# Designing a minibinder against bacterial ribonuclease P protein

A phenylalanine sits on a helix at the edge of this site, an oily ring on a surface otherwise rich in lysine and arginine. It belongs to the protein component of bacterial ribonuclease P, the enzyme that trims precursor tRNAs. The binder is a helical minibinder of 79 residues.

Target sequence: MLKKKQRMTKSQFDHYFKSGRKIHGEYLDIIYTESKCFHGAVVVGKKVFKKALLRNKLRRRIYSILYNLHKTHGFFGVYIILSKPTTSRAGFKEVQAEVRSLLAKSGVTQLE

Starting binder: MTKDERQIEDAYNVVDFRLQSAEGPVSIDNTLKRAKKQFKDYSPKMKKVVAEIVIETYRGWAEDNGYKKQLKALEKYDQ

This is the structural model for those sequences.
């Protein structure tokens, strides 16, 4: 899980959601902003899962993937990760692979 | 994807994040106010759609959390 300082406040989210660069995937979209800080936000809405338990589980999964990649590779930036309804059919490996792919498309080179 | 569809998707994502990150019950009035500010440049028709998305999403969130006062506060928006 992300540390408290690595999470986004509501005001930060609103700002970066509007100003960031959007990159699309099959299951996820990322909105990226270049920064010397590391911040992450993950959104899983009711259109992905009607049950809150499943949304919380997926949200924790995506946060863990992002945090572990950050810890392992030391990259920075502001990342908003948006789940699409198609995410409901994706397994852990598929989600992990897409997070890596979208980070690379945003300009993260440290994931080699 | 059309412009309208993208604007609708954006509205859901912003409102979903705001509610999922709440540390307790927040008011519907404040939730609507924040959404109106975020999407102030949308057409008048789309602003009405955003308000509907907020109310729909807020109702589900309040139901999931057992926030009975917050559910009752929605009655003034139910016509």

All structures and binding outcomes here are computed, and none is measured.

The binder's first helix lies against the target's helical F13 and F17 and its strand residues A41, V43 and L82. The second helix meets target D14, and the third reaches target K46 and R55. Both chains have an F17, so watch which is meant. Each candidate changes a binder residue in the best design so far.

## Y12L

For Y12L, the predicted binding verdict is strongly unfavorable. Binder Y12, on the first helix, packs against target K47, and with leucine there is no reliable pose to inspect. A broad ring may suit the lysine's hydrocarbon stem better than a shorter, branched side chain, but this contact alone hardly explains so large a drop. Y12 stays.

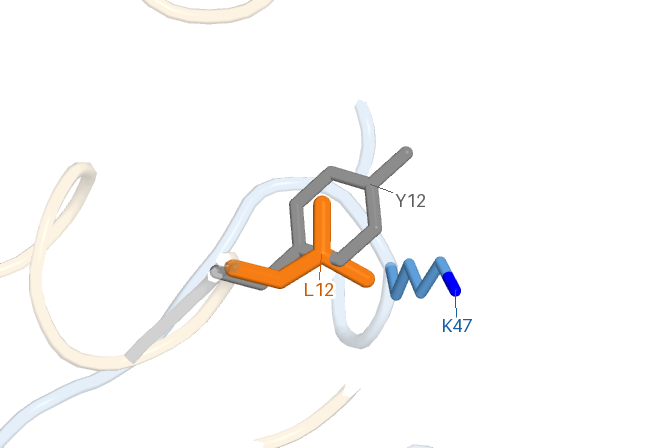
Y12L laid onto the earlier design's pose near target K47, with the old side chain gray, the new one orange and target residues blue. The close-ups each come from a single predicted structure, whose polar contacts are dashed; only those that persist from model to model count as bonds in the text.

## D64E

In the D64E variant, predicted recognition of the target is better. Binder D64, on the third helix, forms salt bridges with target K46 and R55 and packs against A52. Glutamate keeps the bridges and gives up the packing. Its extra methylene may let it reach those partners more comfortably. D64E is carried forward.

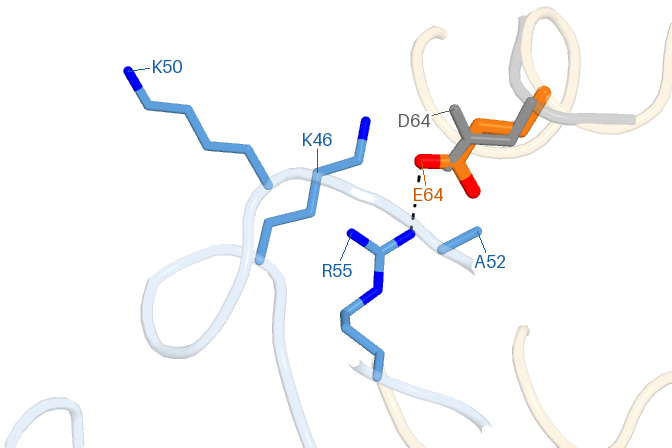
D64E with target K46, K50, A52 and R55.

## F17L

The expectation is that F17L weakens binding severely. Binder F17, on the first helix, rests against target F13, A41 and V43, a hydrophobic patch spanning helix and strand. The leucine version finds no convincing pose. I infer that being oily is not enough here, and that the ring's size and flat shape matter. F17 stays.

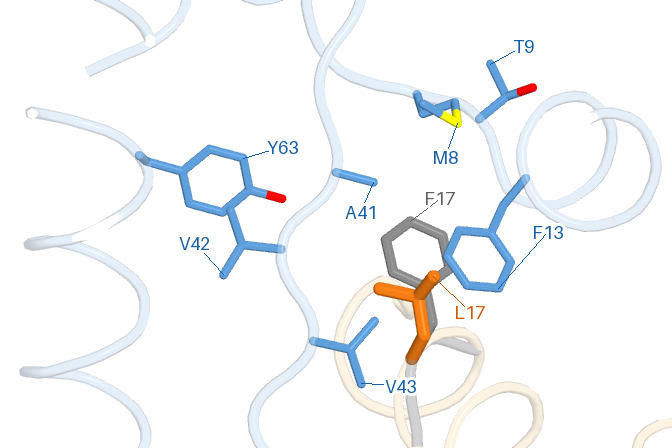
F17L laid onto the earlier design's pose, among target residues including F13, A41 and V43.

## N13E

N13E is predicted to fall far short of the best design so far. Binder N13, also on the first helix, packs against target F17 and L82, whereas the glutamate version cannot be placed with confidence. A carboxylate is costly to strip of water, and these nonpolar neighbors probably offer it little in return. The change is dropped.

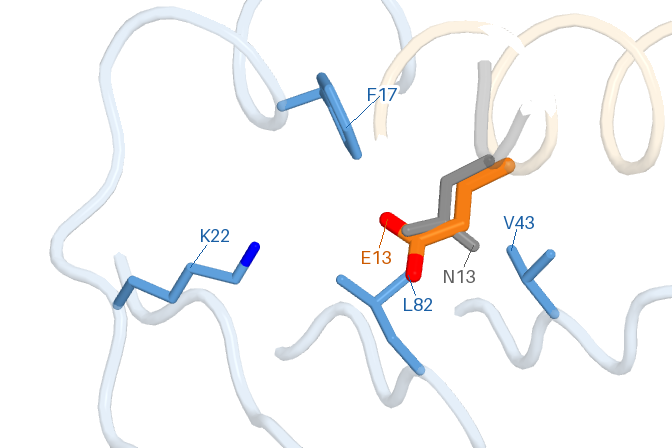
N13E with target F17, K22, V43 and L82.

## Q20A

Looking at Q20A, the computed verdict is heavily against it. Binder Q20, late in the first helix, hydrogen bonds to the backbone of target V42 and to R59, which it also packs against. Alanine has neither the reach nor the polar groups for this, and no trustworthy pose emerges. The amide likely helps anchor the helix to the strand, so it stays.

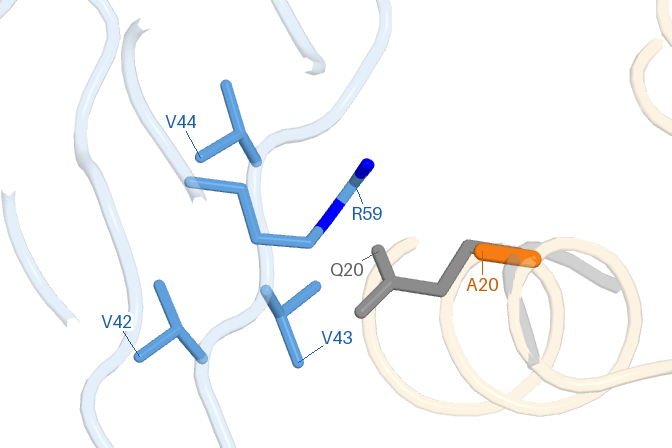
Q20A with target V42, V43, V44 and R59.

## E64T

With E64T, modelled recognition is poorer. The binder's salt bridges to target K46 and R55 disappear, and threonine only grazes A52. It is short and, being beta-branched, a poor helix former; either could contribute alongside the lost bridges. E64 stays.

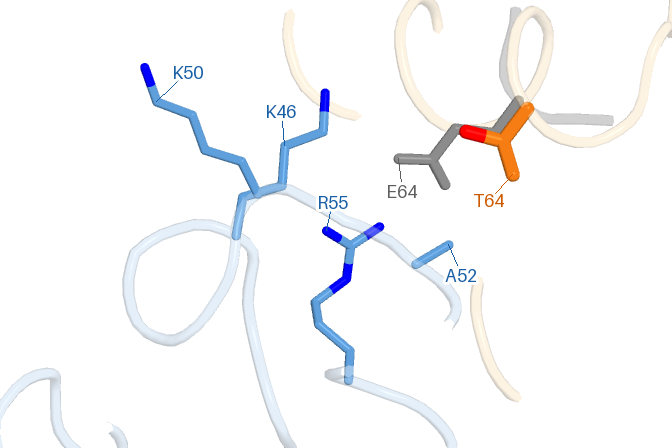
E64T with target K46, K50, A52 and R55.

## N13Y

N13Y is expected to strengthen binding. Binder Y13 keeps the asparagine's packing against target F17 and L82, adds V43, and hydrogen bonds to the backbone of S83. A ring with a polar tip plausibly suits a nonpolar patch bordered by backbone. Binder Y12 loses its contact with target K47, so that contact is evidently dispensable. N13Y is carried forward with D64E.

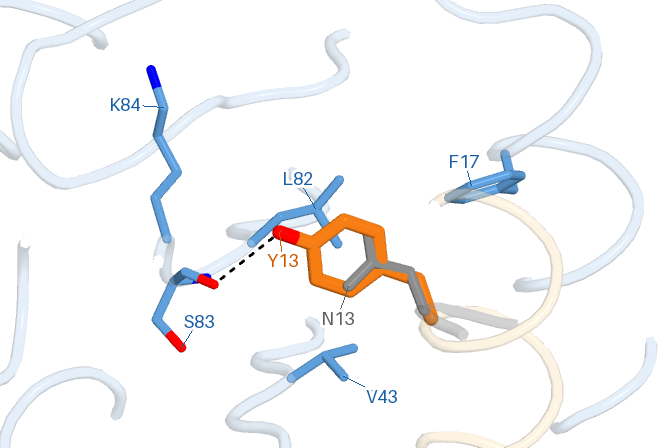
N13Y with target F17, V43, L82, S83 and K84.

## Q38H

Against the best design so far, Q38H underperforms badly in the prediction. Binder Q38, on the second helix, packs against target D14 and hydrogen bonds to its backbone. Histidine keeps only the packing.

The effects spread: binder Y13 loses its bond to target S83, and binder E64 its bridge to target R55. Binder Y12 and D16 pick up packing on target K46 and V43, while binder R6 comes close to the like-charged target K22. My reading is that glutamine helps set how the whole binder sits. Q38 stays.

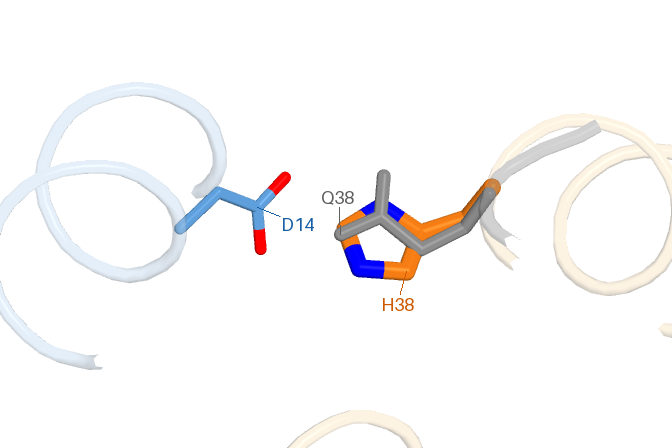
Q38H beside target D14, with the old binder laid onto the new pose.

## Q38R

The modelled verdict on Q38R is strongly unfavorable. Binder R38 loses glutamine's hold on target D14 and lies against K18, positive beside positive. Binder Y12 gains contacts along target V44, G45 and K46, but binder Y13 again loses its bond to target S83. Both replacements at 38 forfeit the D14 backbone bond, which suggests a shared cause. Q38 stays.

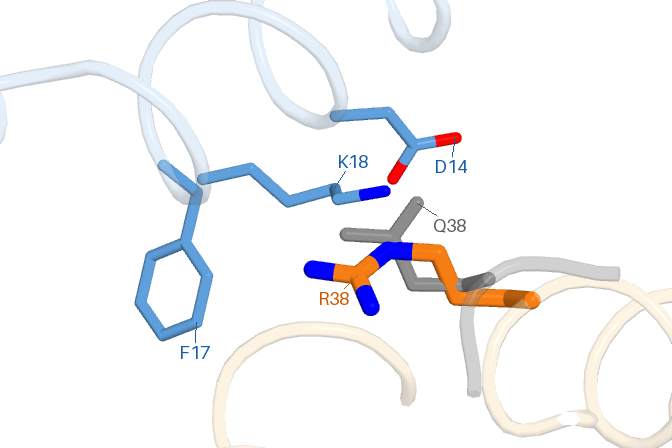
Q38R with target D14, F17 and K18.

## E64R

In the E64R variant, predicted recognition is essentially intact. Binder R64 trades the salt bridge with target R55 for a like-charge approach and packs against A52. Elsewhere, binder Y12 and D16 gain packing on target K46 and V43, and binder R18 nears the positive target K10.

If salt bridges alone governed this position, arginine should fare worse than threonine. Perhaps a long, helix-friendly side chain compensates, though the contacts don't settle it. With no gain, E64 stays.

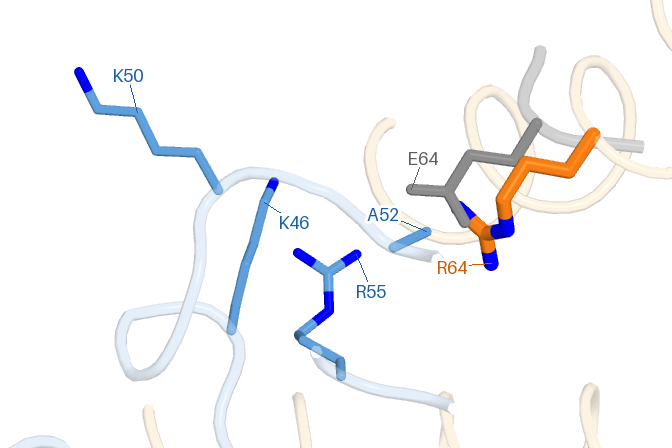
E64R with target K46, K50, A52 and R55.

## R18Y

The prediction is that R18Y strengthens binding greatly. Binder R18, on the first helix, forms a salt bridge with target D14 but also packs against the positive K10. Tyrosine packs against both and hydrogen bonds to D14, so it probably satisfies the aspartate without repelling the lysine.

Neighbors gain too: binder V14 now packs against target F13, and binder F17 and R34 against target K10. R18Y joins N13Y and D64E.

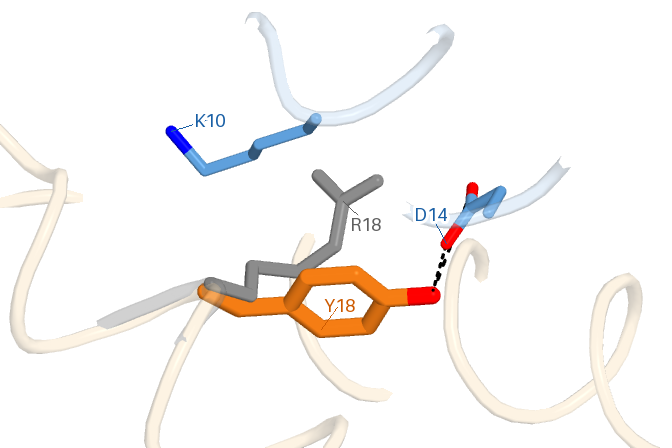
R18Y with target K10 and D14.

## D16Y

D16Y is computed to underperform the best design so far. Binder D16, on the first helix, only brushes target V43 and G45. Tyrosine packs against G45 and K46 and hydrogen bonds to the K46 backbone, so the contacts don't explain the decline. Removing a negative charge near a basic loop could play a part. D16 stays.

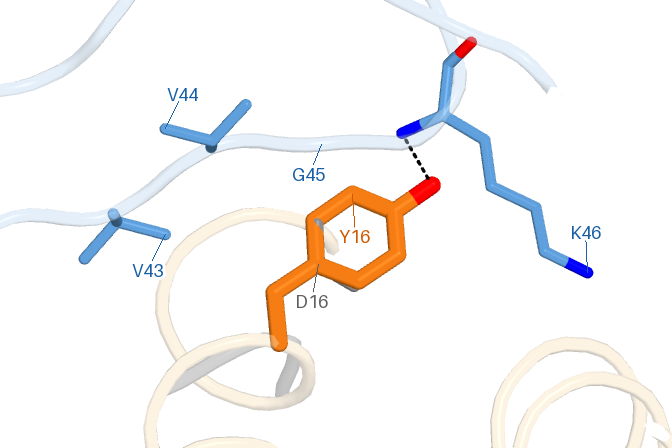
D16Y with target V43, V44, G45 and K46.

## D41W

For D41W, the predicted verdict is neutral. Binder position 41 lies in a loop, and neither aspartate nor tryptophan keeps a lasting contact with the target. A large ring presumably adds little with nothing to rest on. D41 stays.

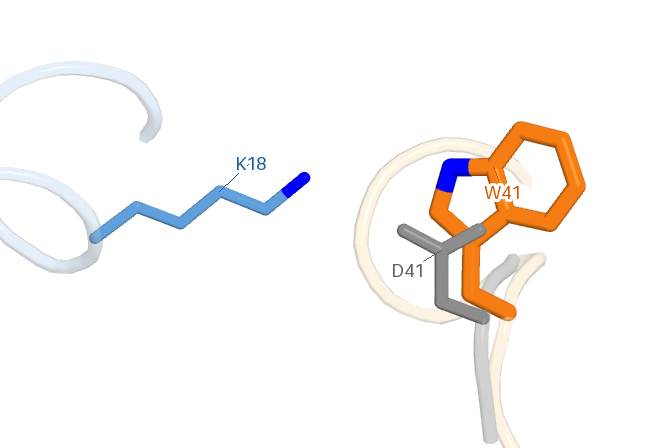
D41W with target K18.

## A22S

With A22S, modelled recognition is about the same. Binder A22, in the loop after the first helix, just skims target K10, and serine adds a hydrogen bond to it. Bonding to a flexible lysine may be worth little more than the bonds to water it replaces. A22 stays.

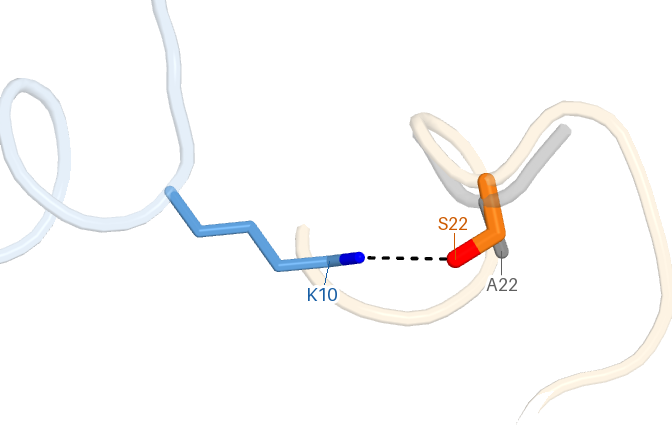
A22S with target K10.

## Y13N

Y13N is expected to leave binding roughly unchanged. Restoring the binder's asparagine keeps the packing on target F17 and L82 and gives up V43 and the S83 backbone bond, while binder Y12 regains target K47. Tyrosine's earlier advantage thus seems to depend on context, perhaps mattering less once binder Y18 is present. Y13 stays.

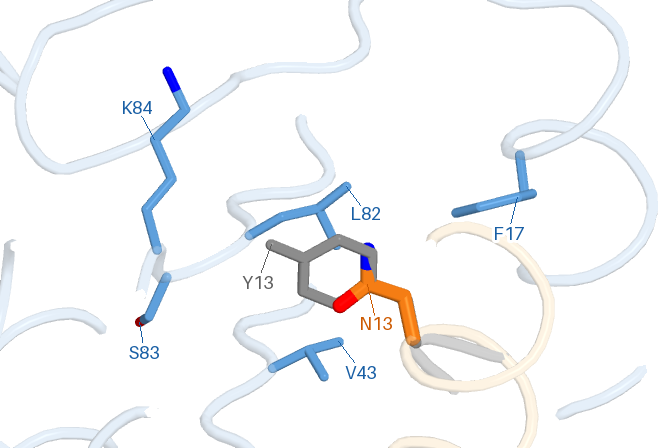
Y13N with target F17, V43, L82, S83 and K84.

## V14L

V14L is predicted to rank far below the best design so far. Binder V14, on the first helix, nestles against target F13 and F17. Leucine is larger yet makes only glancing contact with target F13 and D14, and distant binder E64 loses packing on target A52. The likely reason is a snug space where extra length pushes the helix out of position. V14 stays.

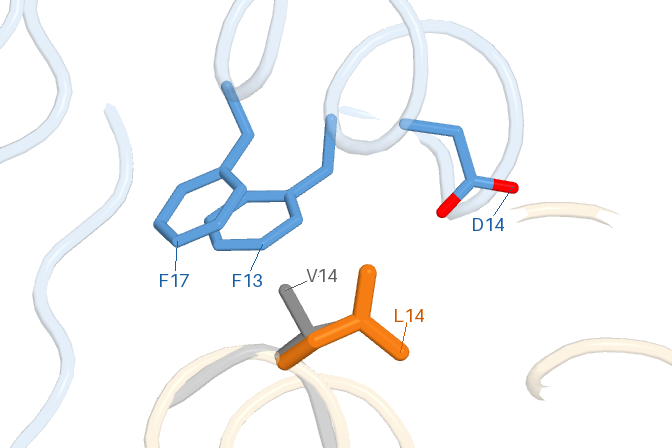
V14L with target F13, D14 and F17.

## The resulting design

The best design overall is N13Y+R18Y+D64E. It has a confidently modelled interface and is predicted to bind far better than the start.

Final binder: MTKDERQIEDAYYVVDFYLQSAEGPVSIDNTLKRAKKQFKDYSPKMKKVVAEIVIETYRGWAEENGYKKQLKALEKYDQ

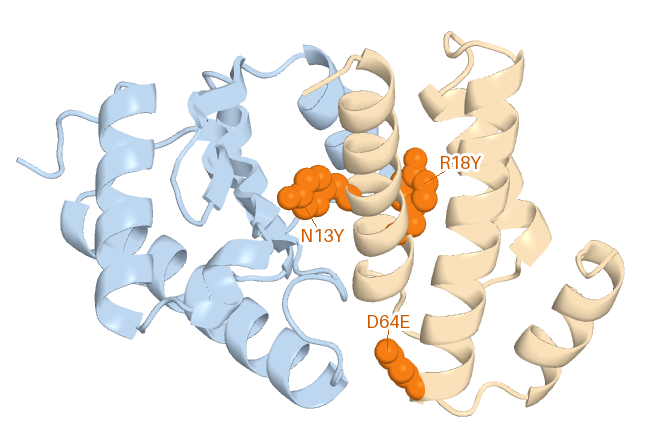
The whole final complex, with the target pale blue, the binder pale orange and the side chains that differ from the start as orange spheres.

## What this target wants

The predictions favor a closely fitted first helix, with phenylalanine at binder 17 over target F13, A41 and V43, and compact valine at 14 against the target's phenylalanines. Tyrosine at binder 18, between target K10 and D14, gives the largest predicted gain. Binder 13 takes tyrosine or, with Y18 present, asparagine about equally well. Tyrosine is preferred at 12, for unclear reasons.

Around that core, they favor glutamines at binder 20 and 38, bonded to the target's backbone at V42 and D14. Glutamate is preferred at binder 64, facing target K46 and R55, although arginine is tolerated.

They argue against leucine at binder 12, 14 or 17, glutamate at 13, tyrosine at 16, threonine at 64, and replacing either glutamine. The loop changes at 22 and 41 bring no predicted benefit, so added bulk or an added hydrogen bond is not by itself a reason to keep a change.